Biochemist: The target is a truncated transcription regulator from Lactococcus garvieae: MINEVMTMGILLNNYQHQLKSLTASELSAFTLMDNQPELILSMNLTSLAQKLCSSNSTLIRLCQKLGFAGFSDFKSEVKRIIEQTKYLSHSSLFESYRFFFNEILPNINRDKLNILRKK

The starting design is a 63-residue minibinder: PKEDVEYFMNGLKSDDSIKRRMSIRPLAVLGYEDEEAYREFRDYIEKNHPELLESFENIVDAL

Predicted starting complex, target first:
Amino acid sequence: MINEVMTMGILLNNYQHQLKSLTASELSAFTLMDNQPELILSMNLTSLAQKLCSSNSTLIRLCQKLGFAGFSDFKSEVKRIIEQTKYLSHSSLFESYRFFFNEILPNINRDKLNILRKK
Amino acid sequence: PKEDVEYFMNGLKSDDSIKRRMSIRPLAVLGYEDEEAYREFRDYIEKNHPELLESFENIVDAL
Repeated sequence: MINEVMTMGILLNNYQHQLKSLTASELSAFTLMDNQPELILSMNLTSLAQKLCSSNSTLIRLCQKLGFAGFSDFKSEVKRIIEQTKYLSHSSLFESYRFFFNEILPNINRDKLNILRKK
Repeated sequence: PKEDVEYFMNGLKSDDSIKRRMSIRPLAVLGYEDEEAYREFRDYIEKNHPELLESFENIVDAL
């Protein structure tokens, strides 16, 4: 329970500068994973894709755009990050959210952004 | 502190549902540290975005 709260936002903090190339579908999957990153560690690719209402291909492309060969490599790195950053400072976290709101969210394709806004 | 409150409250007031959802954790952290801010955030969420209230309270309680 407390570990889940401590890990929320950890992917954003670590990958914020690589998000500009993501499609709306990939970004949606990313933000959902970042809401509960420990699911990445406990689930295989297909189960995670179903949990996120996404697809295997979307998750594979997301992992590749973040710099990983595939999901297994991504899972291993997320484990390392969670173990190293369970004491993430609030100011680092706030800066990551500001960057996302200012630099990432506005640059998404307008048609796909309009779909996200309506939700 | 006040600048962060204004910034993330504006995020919660956004017409972008992703921005609203992602503002919850920063606001929970801020409300944990300031009871007056907590009440303002909670009251706004309960009135305007009740589906986010449980997430907000769970994060505050876990801090």

Where does it sit?

Structural biologist: Mainly its first two helices cover a hydrophobic target surface formed by Phe94, Tyr97, Phe101 and Leu105, with Met8, Thr31, His90, Arg98 and Asn102 nearby. All structures and outcomes here are computed predictions, untested by experiment.

Biochemist: The first round is p.Asp4Tyr, in helix 1. Binder Asp4 rests against target Phe94 and forms a salt bridge with Arg98. What happens?

Structural biologist: Predicted affinity decreases, so the starting design remains the baseline. The mutant cannot be placed reliably, though losing the charge pair is a plausible cause.

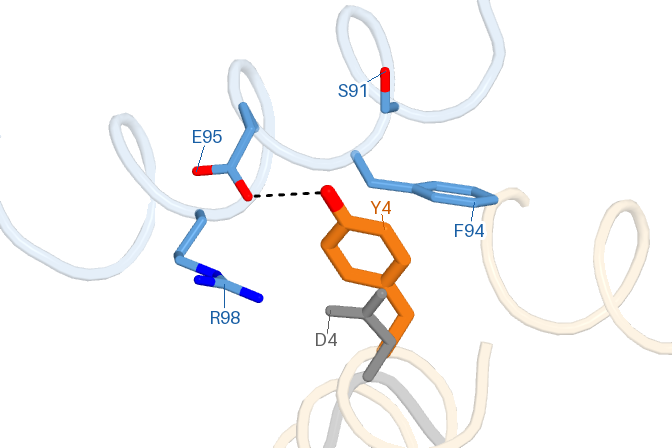
The p.Asp4Tyr site, with the old side chain gray, the new one orange, and target residues including Phe94 and Arg98 blue. Here and below, any dashes link polar atoms that lie close in one sampled model; the discussion ignores those that don't recur across predictions.

Biochemist: What about p.Asp16Gln? This binder loop residue only grazes target Leu105, Leu113 and Arg117.

Structural biologist: The mutant is predicted to bind more tightly and becomes the baseline. Glutamine hydrogen-bonds to target Asn109, probably helped by its longer reach. Binder Ile18 also trades target Phe100 for Thr31.

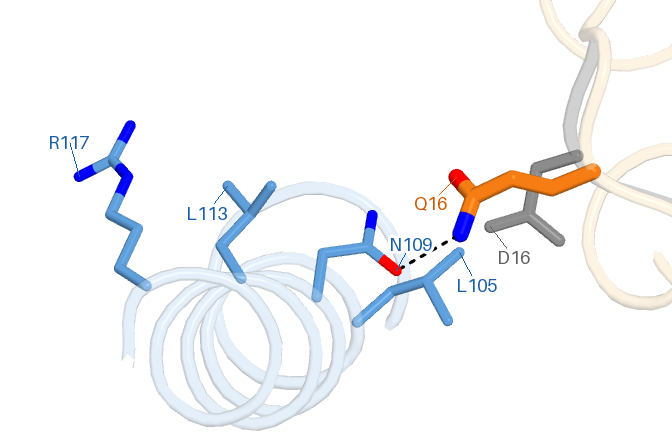
The p.Asp16Gln site with target Leu105, Asn109, Leu113 and Arg117.

Biochemist: And p.Gly11Ala, in helix 1, where glycine has no lasting target contact?

Structural biologist: Predicted affinity increases, and the mutation is kept. The added methyl meets target Phe101, probably filling a small gap; alanine may also steady the helix.

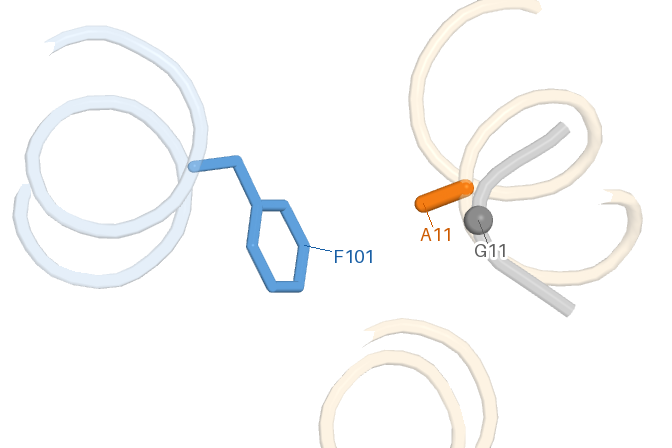
The p.Gly11Ala site beside target Phe101.

Biochemist: Binder Tyr7 lies against target Arg98 and Phe101 and hydrogen-bonds to Asn102. How does p.Tyr7His fare?

Structural biologist: It is a far poorer predicted binder than the baseline. Histidine keeps the packing but loses the hydrogen bond, suggesting that the reach of tyrosine's hydroxyl matters.

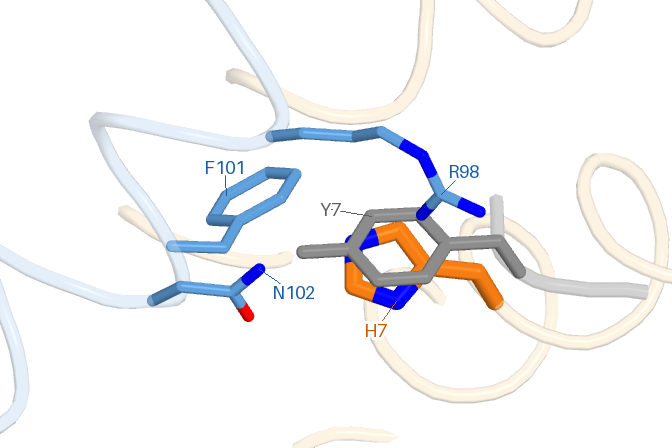
The p.Tyr7His site with target Arg98, Phe101 and Asn102.

Biochemist: This round pairs p.Val29Asn with p.Leu63Met. Binder Val29, in helix 2, touches target His90 and Phe94, while the binder's terminal Leu63 touches target Val5.

Structural biologist: The pair gives a better predicted binder, and both enter the baseline. Asparagine retains the packing and adds a hydrogen bond to target His90; methionine only brushes target Met6 and His90. Binder Arg25 loses its bond to the target's Val5 backbone. A polar partner may suit His90, but neither mutation can be credited alone.

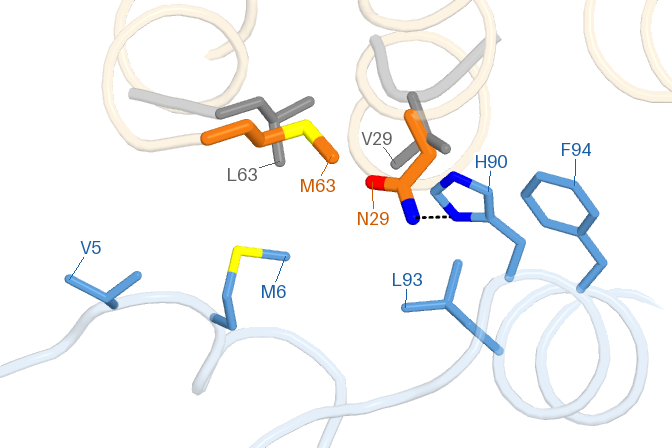
The p.Val29Asn and p.Leu63Met sites with target Val5, Met6, His90 and Phe94.

Biochemist: What of p.Lys19Tyr with p.Met63Ile? Binder Lys19, in helix 2, leans on target Phe101 and Leu105, and the methionine has just those glancing contacts.

Structural biologist: Predicted affinity decreases sharply, and neither is kept. Tyrosine touches the same partners as lysine, and isoleucine meets target His90. Elsewhere, binder Tyr7, Phe8 and Arg25 lose packing against target Arg98, Tyr97 and Met8, respectively. That disturbance may outweigh the contacts gained, and either mutation could be responsible.

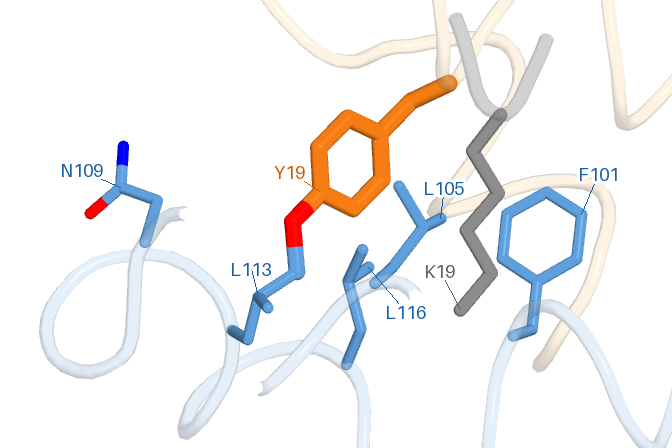
The p.Lys19Tyr site with target Phe101, Leu105 and Asn109.

Biochemist: In the baseline, helix 2's Arg25 hydrogen-bonds to the target's Met8 backbone and lies along Met8, Leu93 and Tyr97. What does p.Arg25Ile do?

Structural biologist: The design is predicted to bind much more weakly. Isoleucine keeps those packing partners, but the hydrogen bond disappears and the binder shifts. Hydrophobic contact alone apparently cannot replace arginine's polar tip.

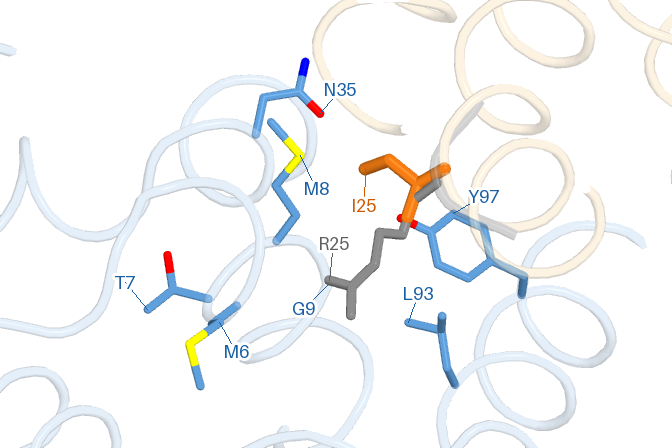
The p.Arg25Ile site with target Met8, Leu93 and Tyr97.

Biochemist: Next come p.Tyr7Trp and p.Arg21Tyr. The original tyrosine contacts target Arg98, Phe101 and Asn102, and binder Arg21, in helix 2, hydrogen-bonds to target Thr31.

Structural biologist: Together they make a much poorer predicted binder. Tryptophan still touches target Arg98 and Phe101, and the new tyrosine reaches target Leu32, Ile115 and Leu116. However, the bonds to target Asn102 and Thr31 vanish, as does binder Asn29's to target His90. Extra packing seems not to repay those losses, though the mutations' effects cannot be separated.

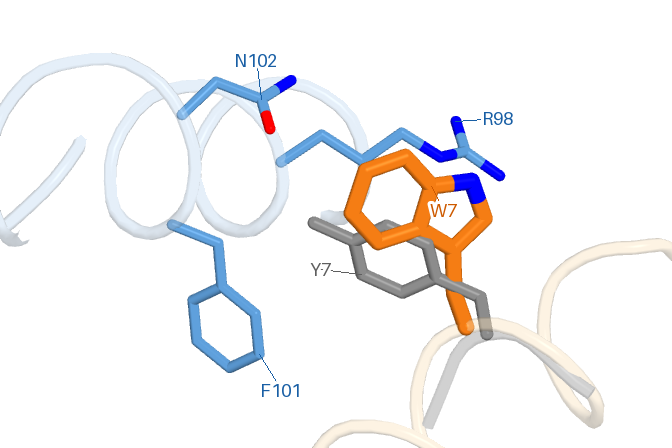
The p.Tyr7Trp site with target Arg98, Phe101 and Asn102, the old binder overlaid on the new pose.

Biochemist: How about p.Arg25Phe with p.Ile59Ala? The arginine bonds to the target's Met8 backbone, and binder Ile59, in helix 4, also touches that methionine.

Structural biologist: There is a large decrease in predicted affinity. Phenylalanine contacts target Val5, Met8, Leu93 and Tyr97 without the backbone bond, while alanine scarcely reaches Val5 and Met8. Binder Glu33 also loses its bond to target His90. Either mutation could loosen the hold on the target's N-terminal loop.

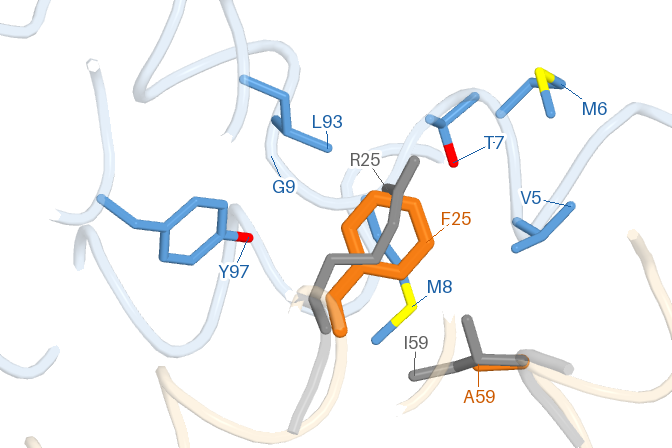
The p.Arg25Phe and p.Ile59Ala sites with target Val5, Met8, Leu93 and Tyr97.

Biochemist: And p.Phe8Leu with p.Ser55Ala? Binder Phe8, in helix 1, sits among target Phe94, Tyr97 and Phe101; binder Ser55, in helix 4, has no consistent target partner.

Structural biologist: This variant is predicted to bind far more weakly. Its placement is too uncertain to describe contacts. Removing a ring from the aromatic cluster is a likely cause, but the serine mutation may contribute.

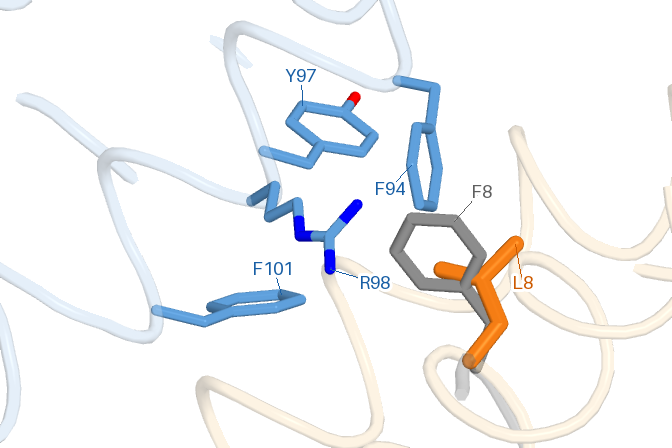
The p.Phe8Leu site with target Phe94, Tyr97 and Phe101.

Biochemist: What follows from p.Tyr7Pro, replacing the tyrosine that contacts target Arg98, Phe101 and Asn102?

Structural biologist: Predicted affinity decreases greatly. Proline makes no stable target contact, and binder Asn29 and Glu33 lose their bonds to target His90. Besides removing the ring and hydroxyl, proline may distort helix 1.

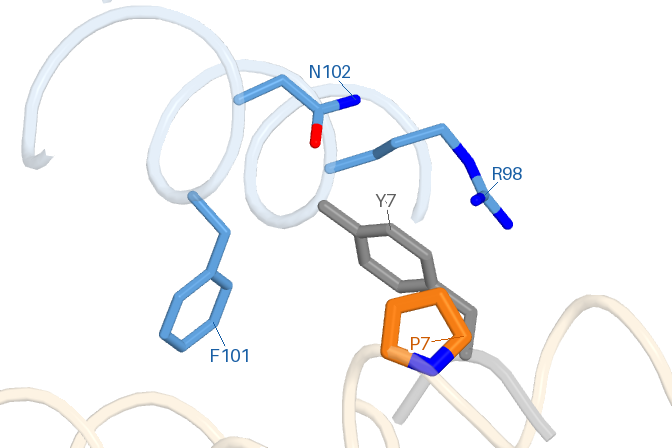
The p.Tyr7Pro site with target Arg98, Phe101 and Asn102.

Biochemist: Another round combines p.Phe8Val and p.Leu30Met. The phenylalanine meets target Phe94, Tyr97 and Phe101, and binder Leu30, in helix 2, touches target Phe94.

Structural biologist: The result is a far poorer predicted binder. Both new residues touch target Phe94, but valine misses Tyr97 and Phe101. This again suggests that binder position 8 needs a large ring, although neither round changes it alone.

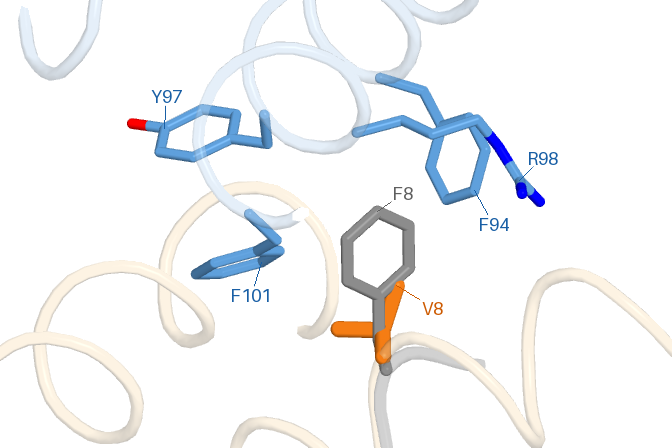
The p.Phe8Val site with target Phe94, Tyr97 and Phe101.

Biochemist: Binder Glu33, in helix 2, rests against target His90 and hydrogen-bonds to it. What about p.Glu33Phe?

Structural biologist: It is predicted to bind much more weakly. Phenylalanine finds no steady partner, and binder Asn29 loses its packing against target His90. That histidine seems to favor a hydrogen-bond acceptor here.

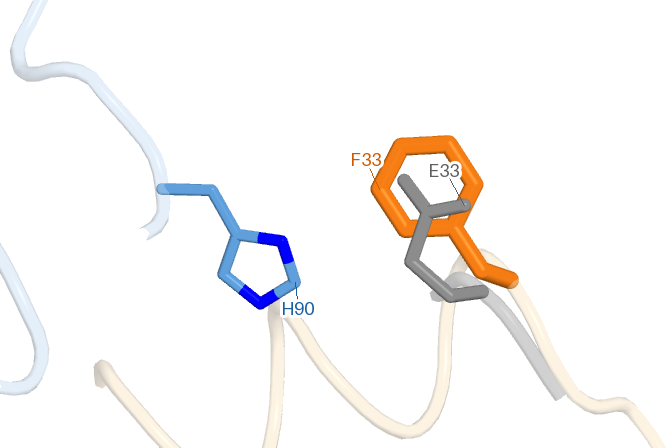
The p.Glu33Phe site beside target His90.

Biochemist: And p.Pro26Tyr? This helix 2 proline nestles against target Phe94 and Tyr97.

Structural biologist: Predicted affinity decreases. Tyrosine adds contact with target Leu93, but the binder moves. Binder Glu3 takes over Asp4's salt bridge to target Arg98, while binder Ala11 leaves target Phe101 and binder Arg25 loses its backbone bond. The ring is probably too bulky for the original fit.

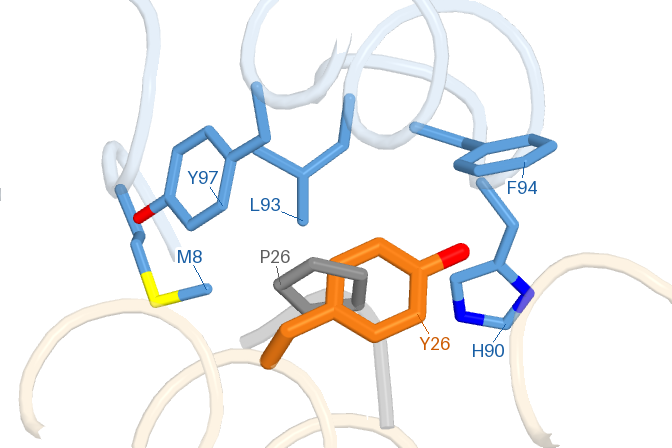
The p.Pro26Tyr site with target Leu93, Phe94 and Tyr97.

Biochemist: With p.Arg25Glu, the charge reverses where arginine bonds to the target's Met8 backbone and touches Leu93 and Tyr97. What is the result?

Structural biologist: A much poorer predicted binder. Glutamate still touches target Met8 and Tyr97 but loses Leu93 and the backbone bond, and contacts with target His90 thin out. Like isoleucine and phenylalanine, its side chain cannot donate to a backbone carbonyl, which may be their shared problem.

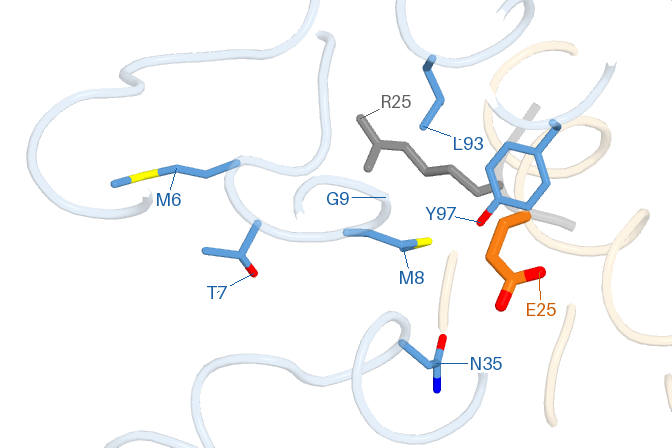
The p.Arg25Glu site with target Met8, Leu93 and Tyr97.

Biochemist: Binder Asn29 hydrogen-bonds to target His90 and touches both it and Phe94. How does p.Asn29Asp compare?

Structural biologist: Predicted affinity is essentially unchanged, so asparagine stays. Aspartate makes the same contacts, suggesting that a small acceptor serves here with or without a charge.

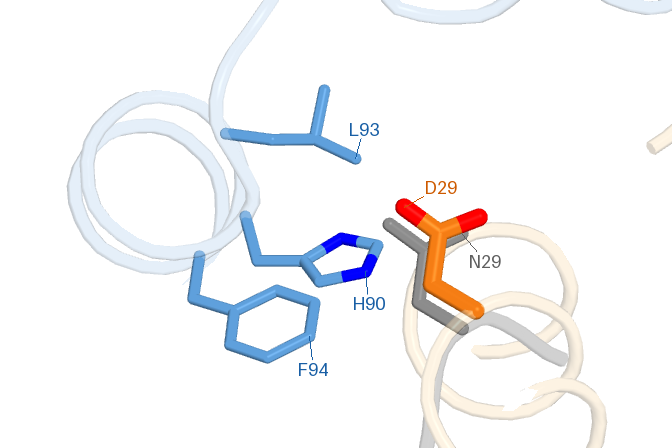
The p.Asn29Asp site with target His90, Leu93 and Phe94.

Biochemist: What about p.Gln16His with p.Arg21Pro? In the current baseline, binder Gln16 only skims target Leu105 and Asn109, while binder Arg21 bonds to target Thr31.

Structural biologist: The pair is predicted to bind more weakly. Histidine settles against target Leu105, but proline has no lasting target contact. The lost bond or strain in helix 2 could explain it, though histidine cannot be cleared.

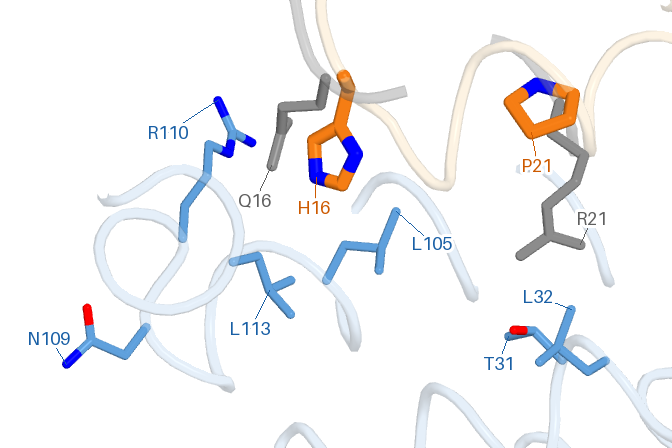
The p.Gln16His and p.Arg21Pro sites with target Thr31, Leu105 and Asn109.

Biochemist: And p.Pro26Leu, at the proline against target Phe94 and Tyr97?

Structural biologist: That is a poorer predicted binder. Leucine keeps those partners and adds target Met8 and Leu93, but the pose changes. As with tyrosine, binder Ala11 leaves target Phe101 and binder Arg25 loses its bond to target Met8. Added bulk again appears to displace the binder.

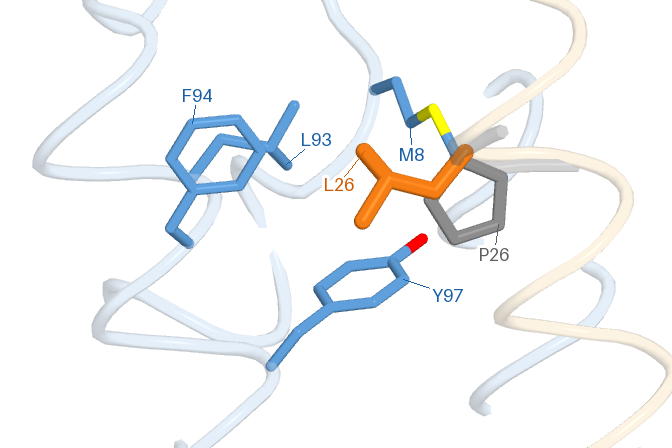
The p.Pro26Leu site with target Met8, Leu93, Phe94 and Tyr97, the old binder overlaid on the new pose.

Biochemist: Which design comes out best overall?

Structural biologist: The one carrying p.Gly11Ala, p.Asp16Gln, p.Val29Asn and p.Leu63Met. It is predicted to bind far more tightly than the start, with a confidently modelled interface: PKEDVEYFMNALKSDQSIKRRMSIRPLANLGYEDEEAYREFRDYIEKNHPELLESFENIVDAM

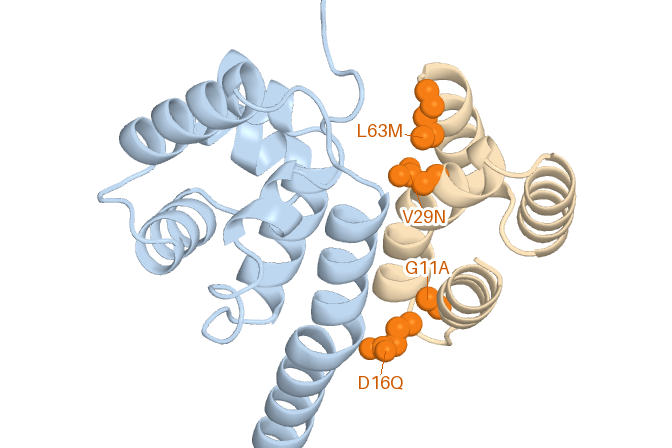
The whole final complex, with the target pale blue, the binder pale orange, and side chains that differ from the start as orange spheres.

Biochemist: So what does this target want from a binder?

Structural biologist: The predictions favor a close hydrophobic fit over target Phe94, Tyr97 and Phe101. The binder supplies it with aromatic Phe8, compact Ala11 and Pro26, and nonpolar Met22 and Leu30.

Around that core, they favor specific polar partners: binder Asp4 for target Arg98, binder Tyr7 for target Asn102, and a long donor, binder Arg25, for the target's Met8 backbone. Target His90 suits acceptors, namely binder Glu33 and asparagine or aspartate at position 29. Glutamine is preferred to aspartate at binder position 16, although its hydrogen bond does not persist. Support for binder Phe8, and for binder Arg21 bonding to target Thr31, comes from paired mutations and is less direct.

The predictions disfavor extra bulk at binder position 26, new prolines in the contact helices, and trading hydrogen bonds or salt bridges for hydrophobic packing.